Side-chain swaps in a minibinder against a Duganella RelE/ParE toxin

A phenylalanine projecting from a target helix is the most distinctive residue of this site, with several side chains of the starting binder gathered around its ring. The target is a type II toxin-antitoxin system RelE/ParE family toxin from Duganella, possibly a single domain of it, and the minibinder has 94 residues. Every structure and binding outcome described here comes from computation rather than experiment.

Target sequence: MSNPSGTSAKCTIRWSSPAEAAMRKTLDHIFLQDPFAAAMVKKRLTAALDVISLQPNIGTPARTKSPRRFPIPKTGHVIEYRFAGNQVVITRWARHAQVRKL

Starting binder sequence: SDEEEMAQAIQAILDLLKESGNKKAEKDFEKILKFMAKSKSDKKLTKKYVKDLVKLMKKNRGNKQLDDLLYDFFAVIAEVKDWPKVVKKWLKSQ

That phenylalanine, F31, forms a nonpolar patch with target L27, L32, P35 and F36, bordered by charged residues. The binder meets it with helices 3 and 4. Each design makes one swap in the incumbent, the best binder so far, and is compared with it.

Think of V50Y, in binder helix 3, as a predicted downgrade to binding. Valine packs against target F31 and P35, whereas tyrosine keeps only P35, suggesting that the ring is too large to settle here.

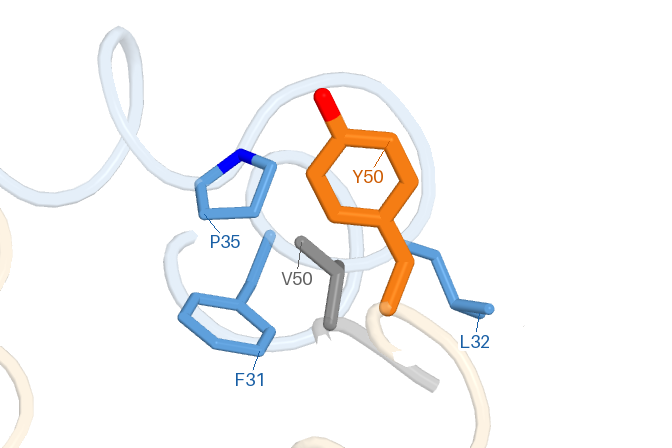
V50Y beside target F31, L32 and P35, with the old side chain gray, the new one orange and target residues blue. Throughout, dashed lines are the polar contacts of just the one model drawn; some don't hold up in repeat predictions, and the text doesn't count them.

The Y71N variant, in helix 4, is predicted to bind far less avidly than the incumbent. Tyrosine hydrogen-bonds to the backbone of target L27 and rests against L27, F31, A38 and K42. With asparagine, no reliable binding arrangement emerges, probably because a short amide cannot cover that surface.

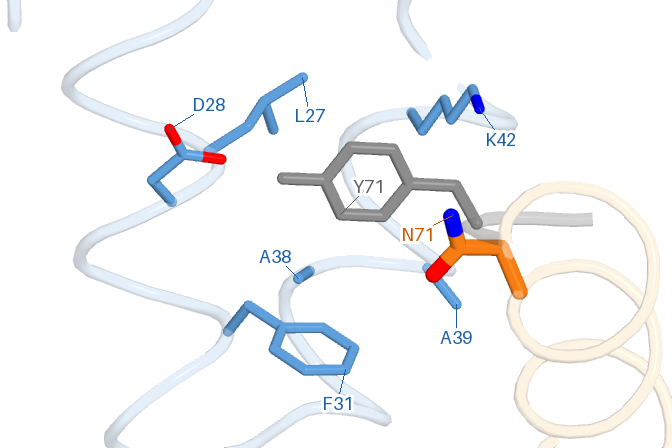
Y71N with target L27, D28, F31, A38, A39 and K42.

When K51N is introduced into helix 3, predicted binding improves. Neither residue touches the target consistently, so the effect is presumably indirect. Binder V50 trades target F31 for F36, binder V54 leaves target L32, and binder E79 gains a salt bridge to target K43. This design becomes the incumbent.

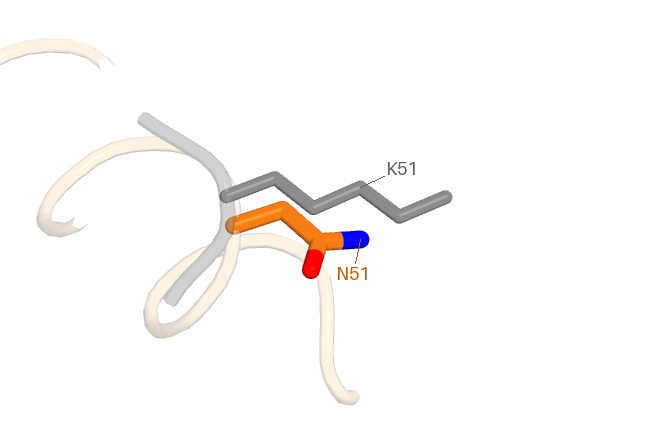
K51N, with the old binder overlaid on the new pose and no target residue near enough to draw.

Computed affinity following Y71H turns out much lower. Histidine retains target L27 and F31 but gives up A38, A39 and K42, and binder D67 now lies near the like-charged target D28. The smaller, more polar ring seems unable to span the patch.

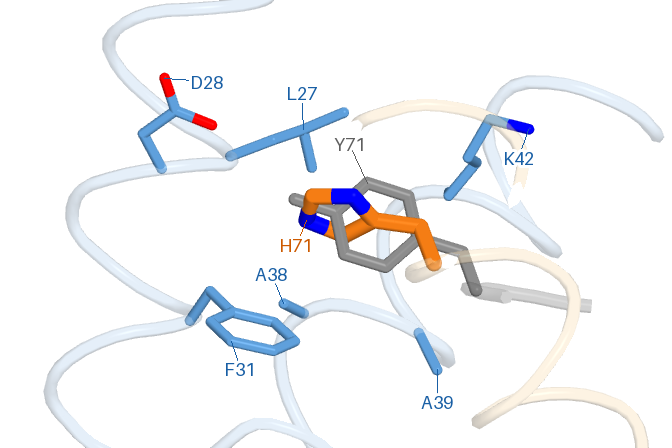
Y71H with target L27, D28, F31, A38, A39 and K42.

With R61G in place, in the loop between helices 3 and 4, the binder is predicted to fall far short of the incumbent. Glycine cannot replace the arginine's salt bridge to target D28, and the bridge from binder K64 to target E20 also disappears. Added loop flexibility may compound the loss.

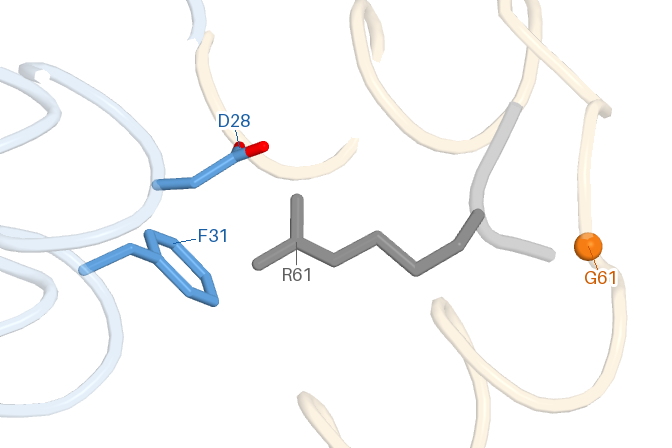
R61G near target D28 and F31.

R61W amounts to a predicted downgrade. Tryptophan likewise forfeits the D28 salt bridge and finds no lasting contact of its own. Binder Y71 gains a hydrogen bond to D28, but binder M57 leaves target F31. Bulk is apparently no substitute for positive charge here.

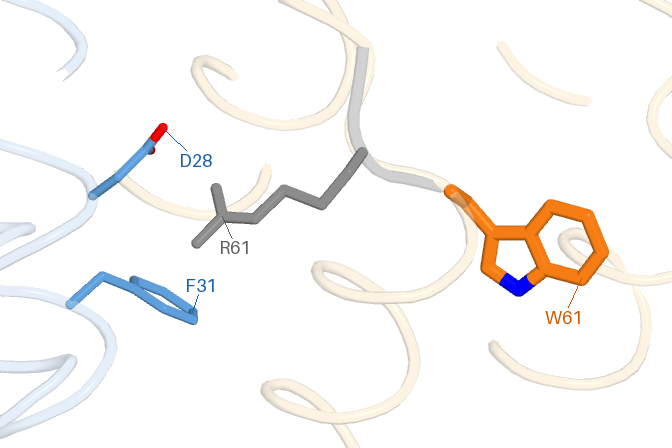
R61W near target D28 and F31.

The D2L variant, in helix 1, is expected to bind less avidly than the incumbent. Neither side chain engages the target, so the contacts offer no explanation. Aspartate often stabilizes the start of a helix, a role that leucine may fail to fill.

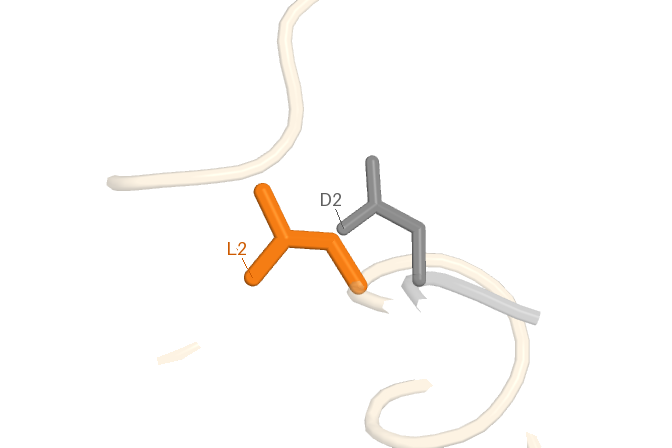
D2L, with no target residue close enough to show.

Introducing V50I strengthens modelled binding. Isoleucine packs against target F36 as valine does, and binder K58 gains contact with target F31. One extra carbon plausibly fills the space better without the bulk of tyrosine. The swap joins K51N in the incumbent.

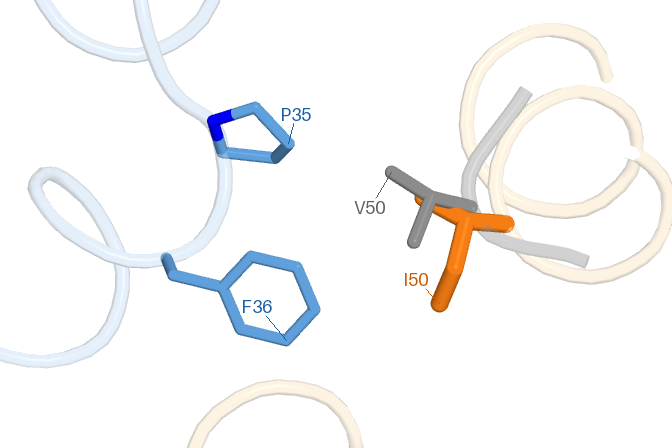
V50I beside target P35 and F36.

Predicted affinity after R61S is much lower. The salt bridge to target D28 is lost again and the binder shifts, separating its I50, V54 and M57 from target F36, P35 and F31, respectively. The loop arginine may therefore help hold helix 3 in position.

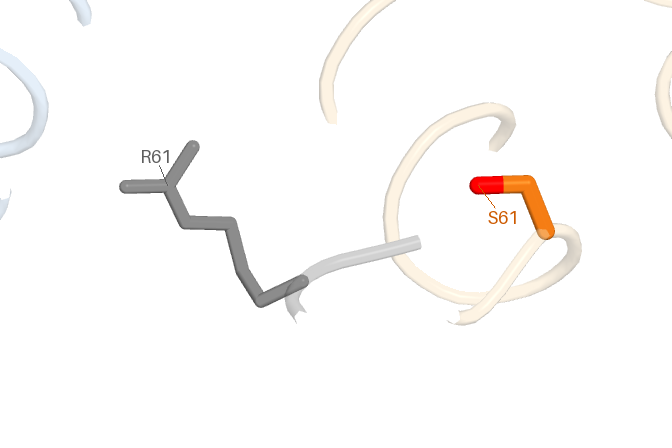
R61S, with the old binder overlaid on the new pose and no target residue within drawing range.

With I77L in helix 4, the binder is expected to underperform the incumbent by a wide margin. Isoleucine sits against target F36, which leucine only grazes. Because the two are isomers, the loss points to side-chain shape.

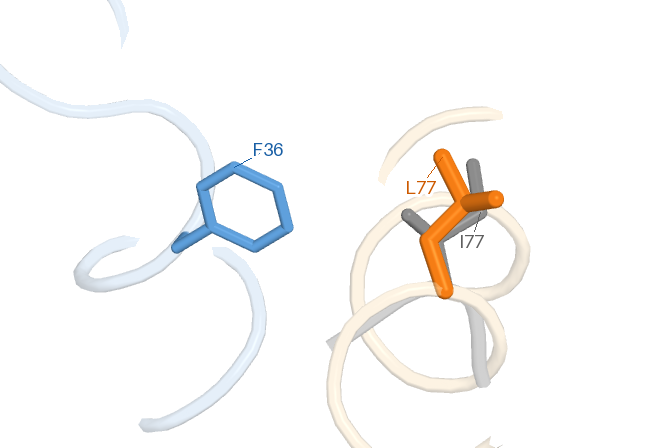
I77L beside target F36.

Think of A75V, also in helix 4, as a large predicted downgrade. Alanine scarcely reaches target A39 and K43, while valine presses against both, and binder K58 loses target F31. More contact need not help: valine may crowd the helices apart, and it favors helical structure less than alanine does.

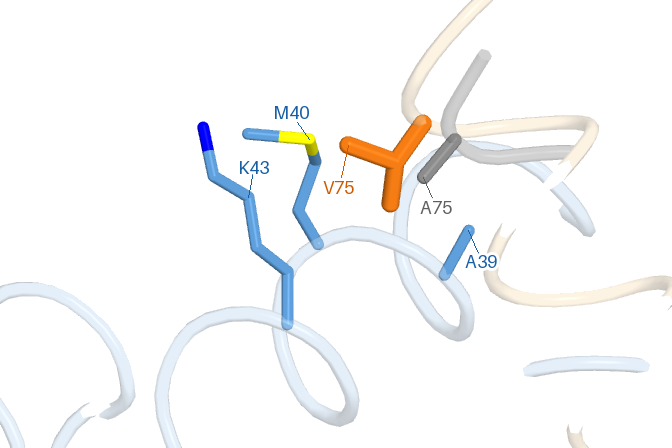
A75V facing target A39, M40 and K43.

The K64R variant, early in helix 4, is predicted to bind far less avidly. Lysine lies against target E20 and R24 and forms a salt bridge with E20. Arginine loses these contacts and sits near the positive R24, probably incurring repulsion with nothing to offset it.

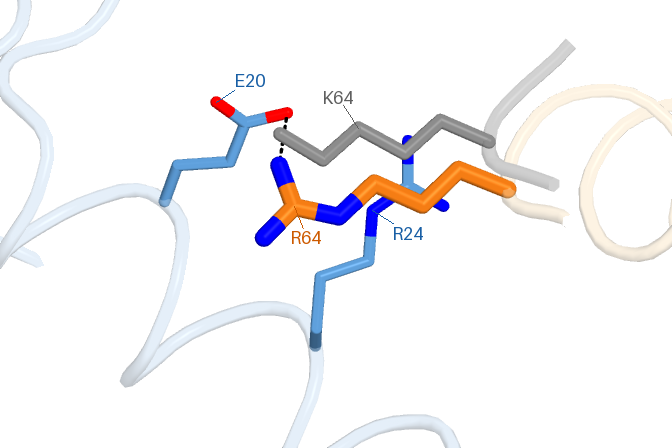
K64R near target E20 and R24.

When A78T is introduced into helix 4, computed binding weakens sharply. Both residues contact target F36, but binder V54 and K58 lose target P35 and F31 as neighboring contacts rearrange. A branched, polar side chain seems poorly suited to this close approach to an aromatic ring.

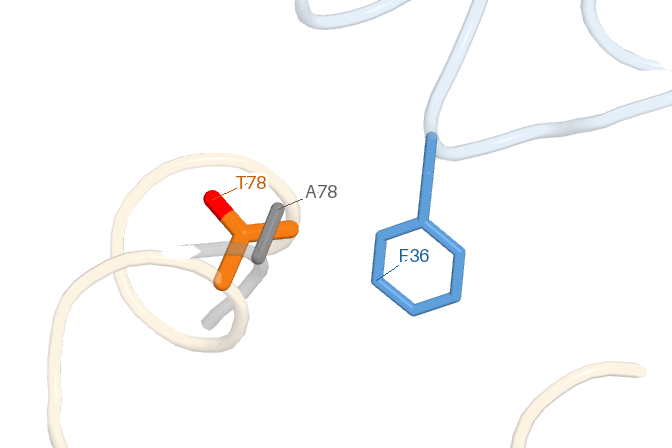
A78T beside target F36.

Predicted affinity following Y71H, now in the incumbent carrying K51N and V50I, again turns out much lower. Tyrosine's packing on target L27, A38, A39 and K42 gives way to a complex that cannot be modelled with confidence, consistent with a need for the larger ring.

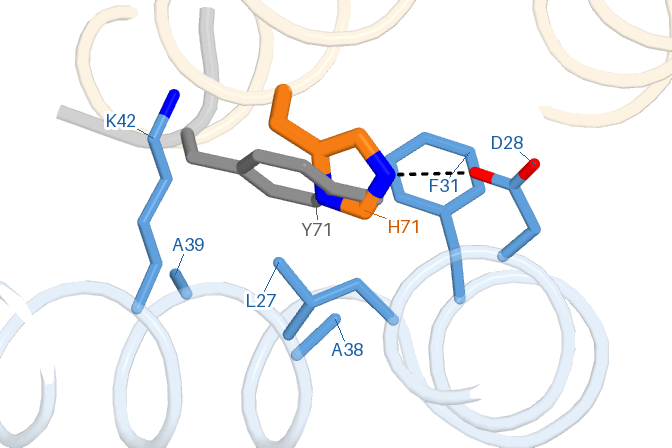
Y71H in the I50 background, with target L27, D28, F31, A38, A39 and K42.

With M57V in helix 3, the binder is predicted to trail the incumbent badly. Valine still touches target F31, but binder K58 loses that ring and binder R61 loses its salt bridge to target D28. The short, branched side chain may force a less favorable seating of the helix.

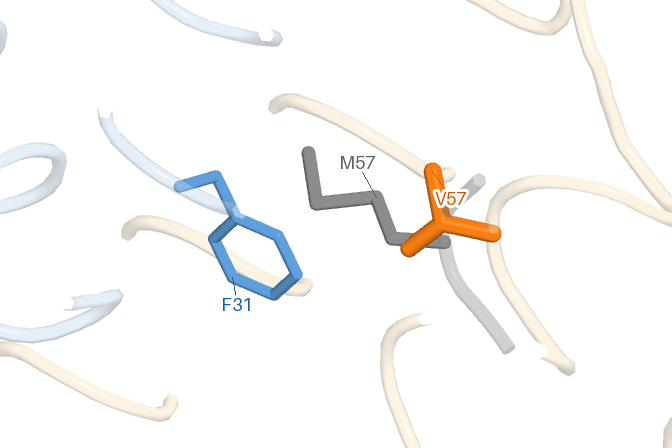
M57V near target F31, with the old binder overlaid on the new pose.

I50T represents a large predicted downgrade. Isoleucine contacts target F36, whereas threonine contacts P35 instead. Shortening the side chain and adding a hydroxyl probably weakens the fit to this nonpolar surface.

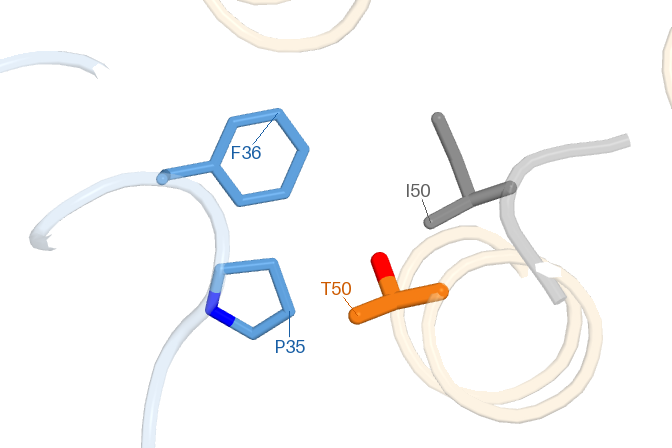
I50T beside target P35 and F36.

The M57Y variant is predicted to bind more avidly than the incumbent. Methionine touches only target F31, while tyrosine packs against D28, F31 and L32 and hydrogen-bonds to D28. Binder K58 moves onto target L32, and binder Y71 regains F31. A long aromatic side chain with a polar tip appears to suit this boundary between nonpolar and acidic surface, and the swap is carried forward.

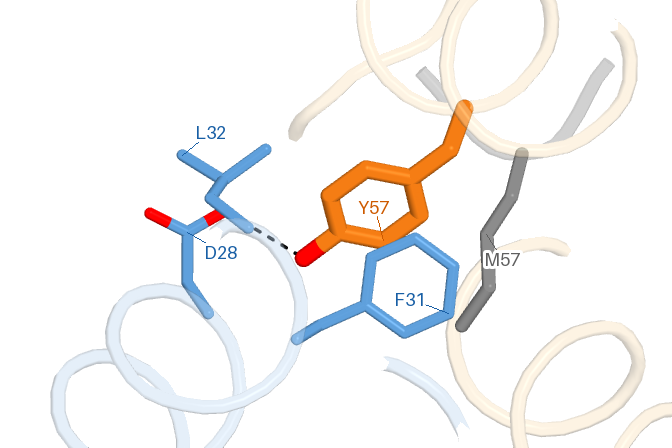
M57Y with target D28, F31 and L32.

Introducing K64Y leaves predicted binding essentially unchanged. In this incumbent, lysine bridges to target E20 but also lies near the like-charged R24. Tyrosine packs against both, so losing the attraction may be balanced by added packing and relief from repulsion. Lysine is retained.

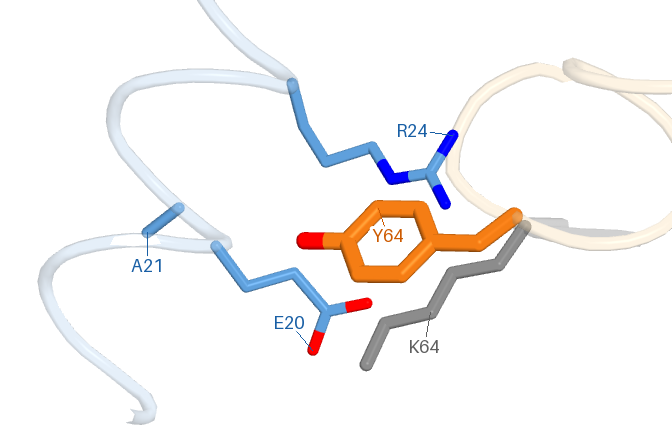
K64Y near target E20, A21 and R24.

The best design overall combines K51N, V50I and M57Y. It is predicted to bind far better than the starting binder, and its interface is modelled with confidence.

Final binder sequence: SDEEEMAQAIQAILDLLKESGNKKAEKDFEKILKFMAKSKSDKKLTKKYINDLVKLYKKNRGNKQLDDLLYDFFAVIAEVKDWPKVVKKWLKSQ

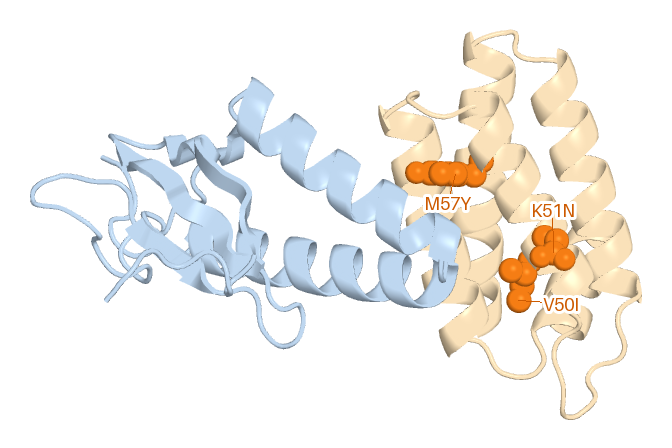
The final complex, with the target pale blue, the binder pale orange and side chains that differ from the start as orange spheres.

For this target, the predictions favor closely fitted nonpolar packing around F31 and F36. Binder Y57 and Y71 both meet F31, with Y57 also hydrogen-bonding to target D28, and binder V54 and F74 add to the packing. Target F36 is best served by isoleucine at binder positions 50 and 77 and alanine at 78. Alanine is also preferred at 75, and asparagine over lysine at 51, apparently for indirect reasons.

Around the rim, the models favor binder R61 opposite target D28, while binder D68, D72 and E79 pair with target R24, K42 and K43, respectively. Position 64 accepts lysine or tyrosine. The predictions argue against smaller side chains at 57 and 71, loss of the charge at 61, arginine at 64, tyrosine or threonine at 50, and branched replacements for the alanines at 75 and 78. Even a conservative swap such as I77L, or a remote one such as D2L, can carry a predicted cost.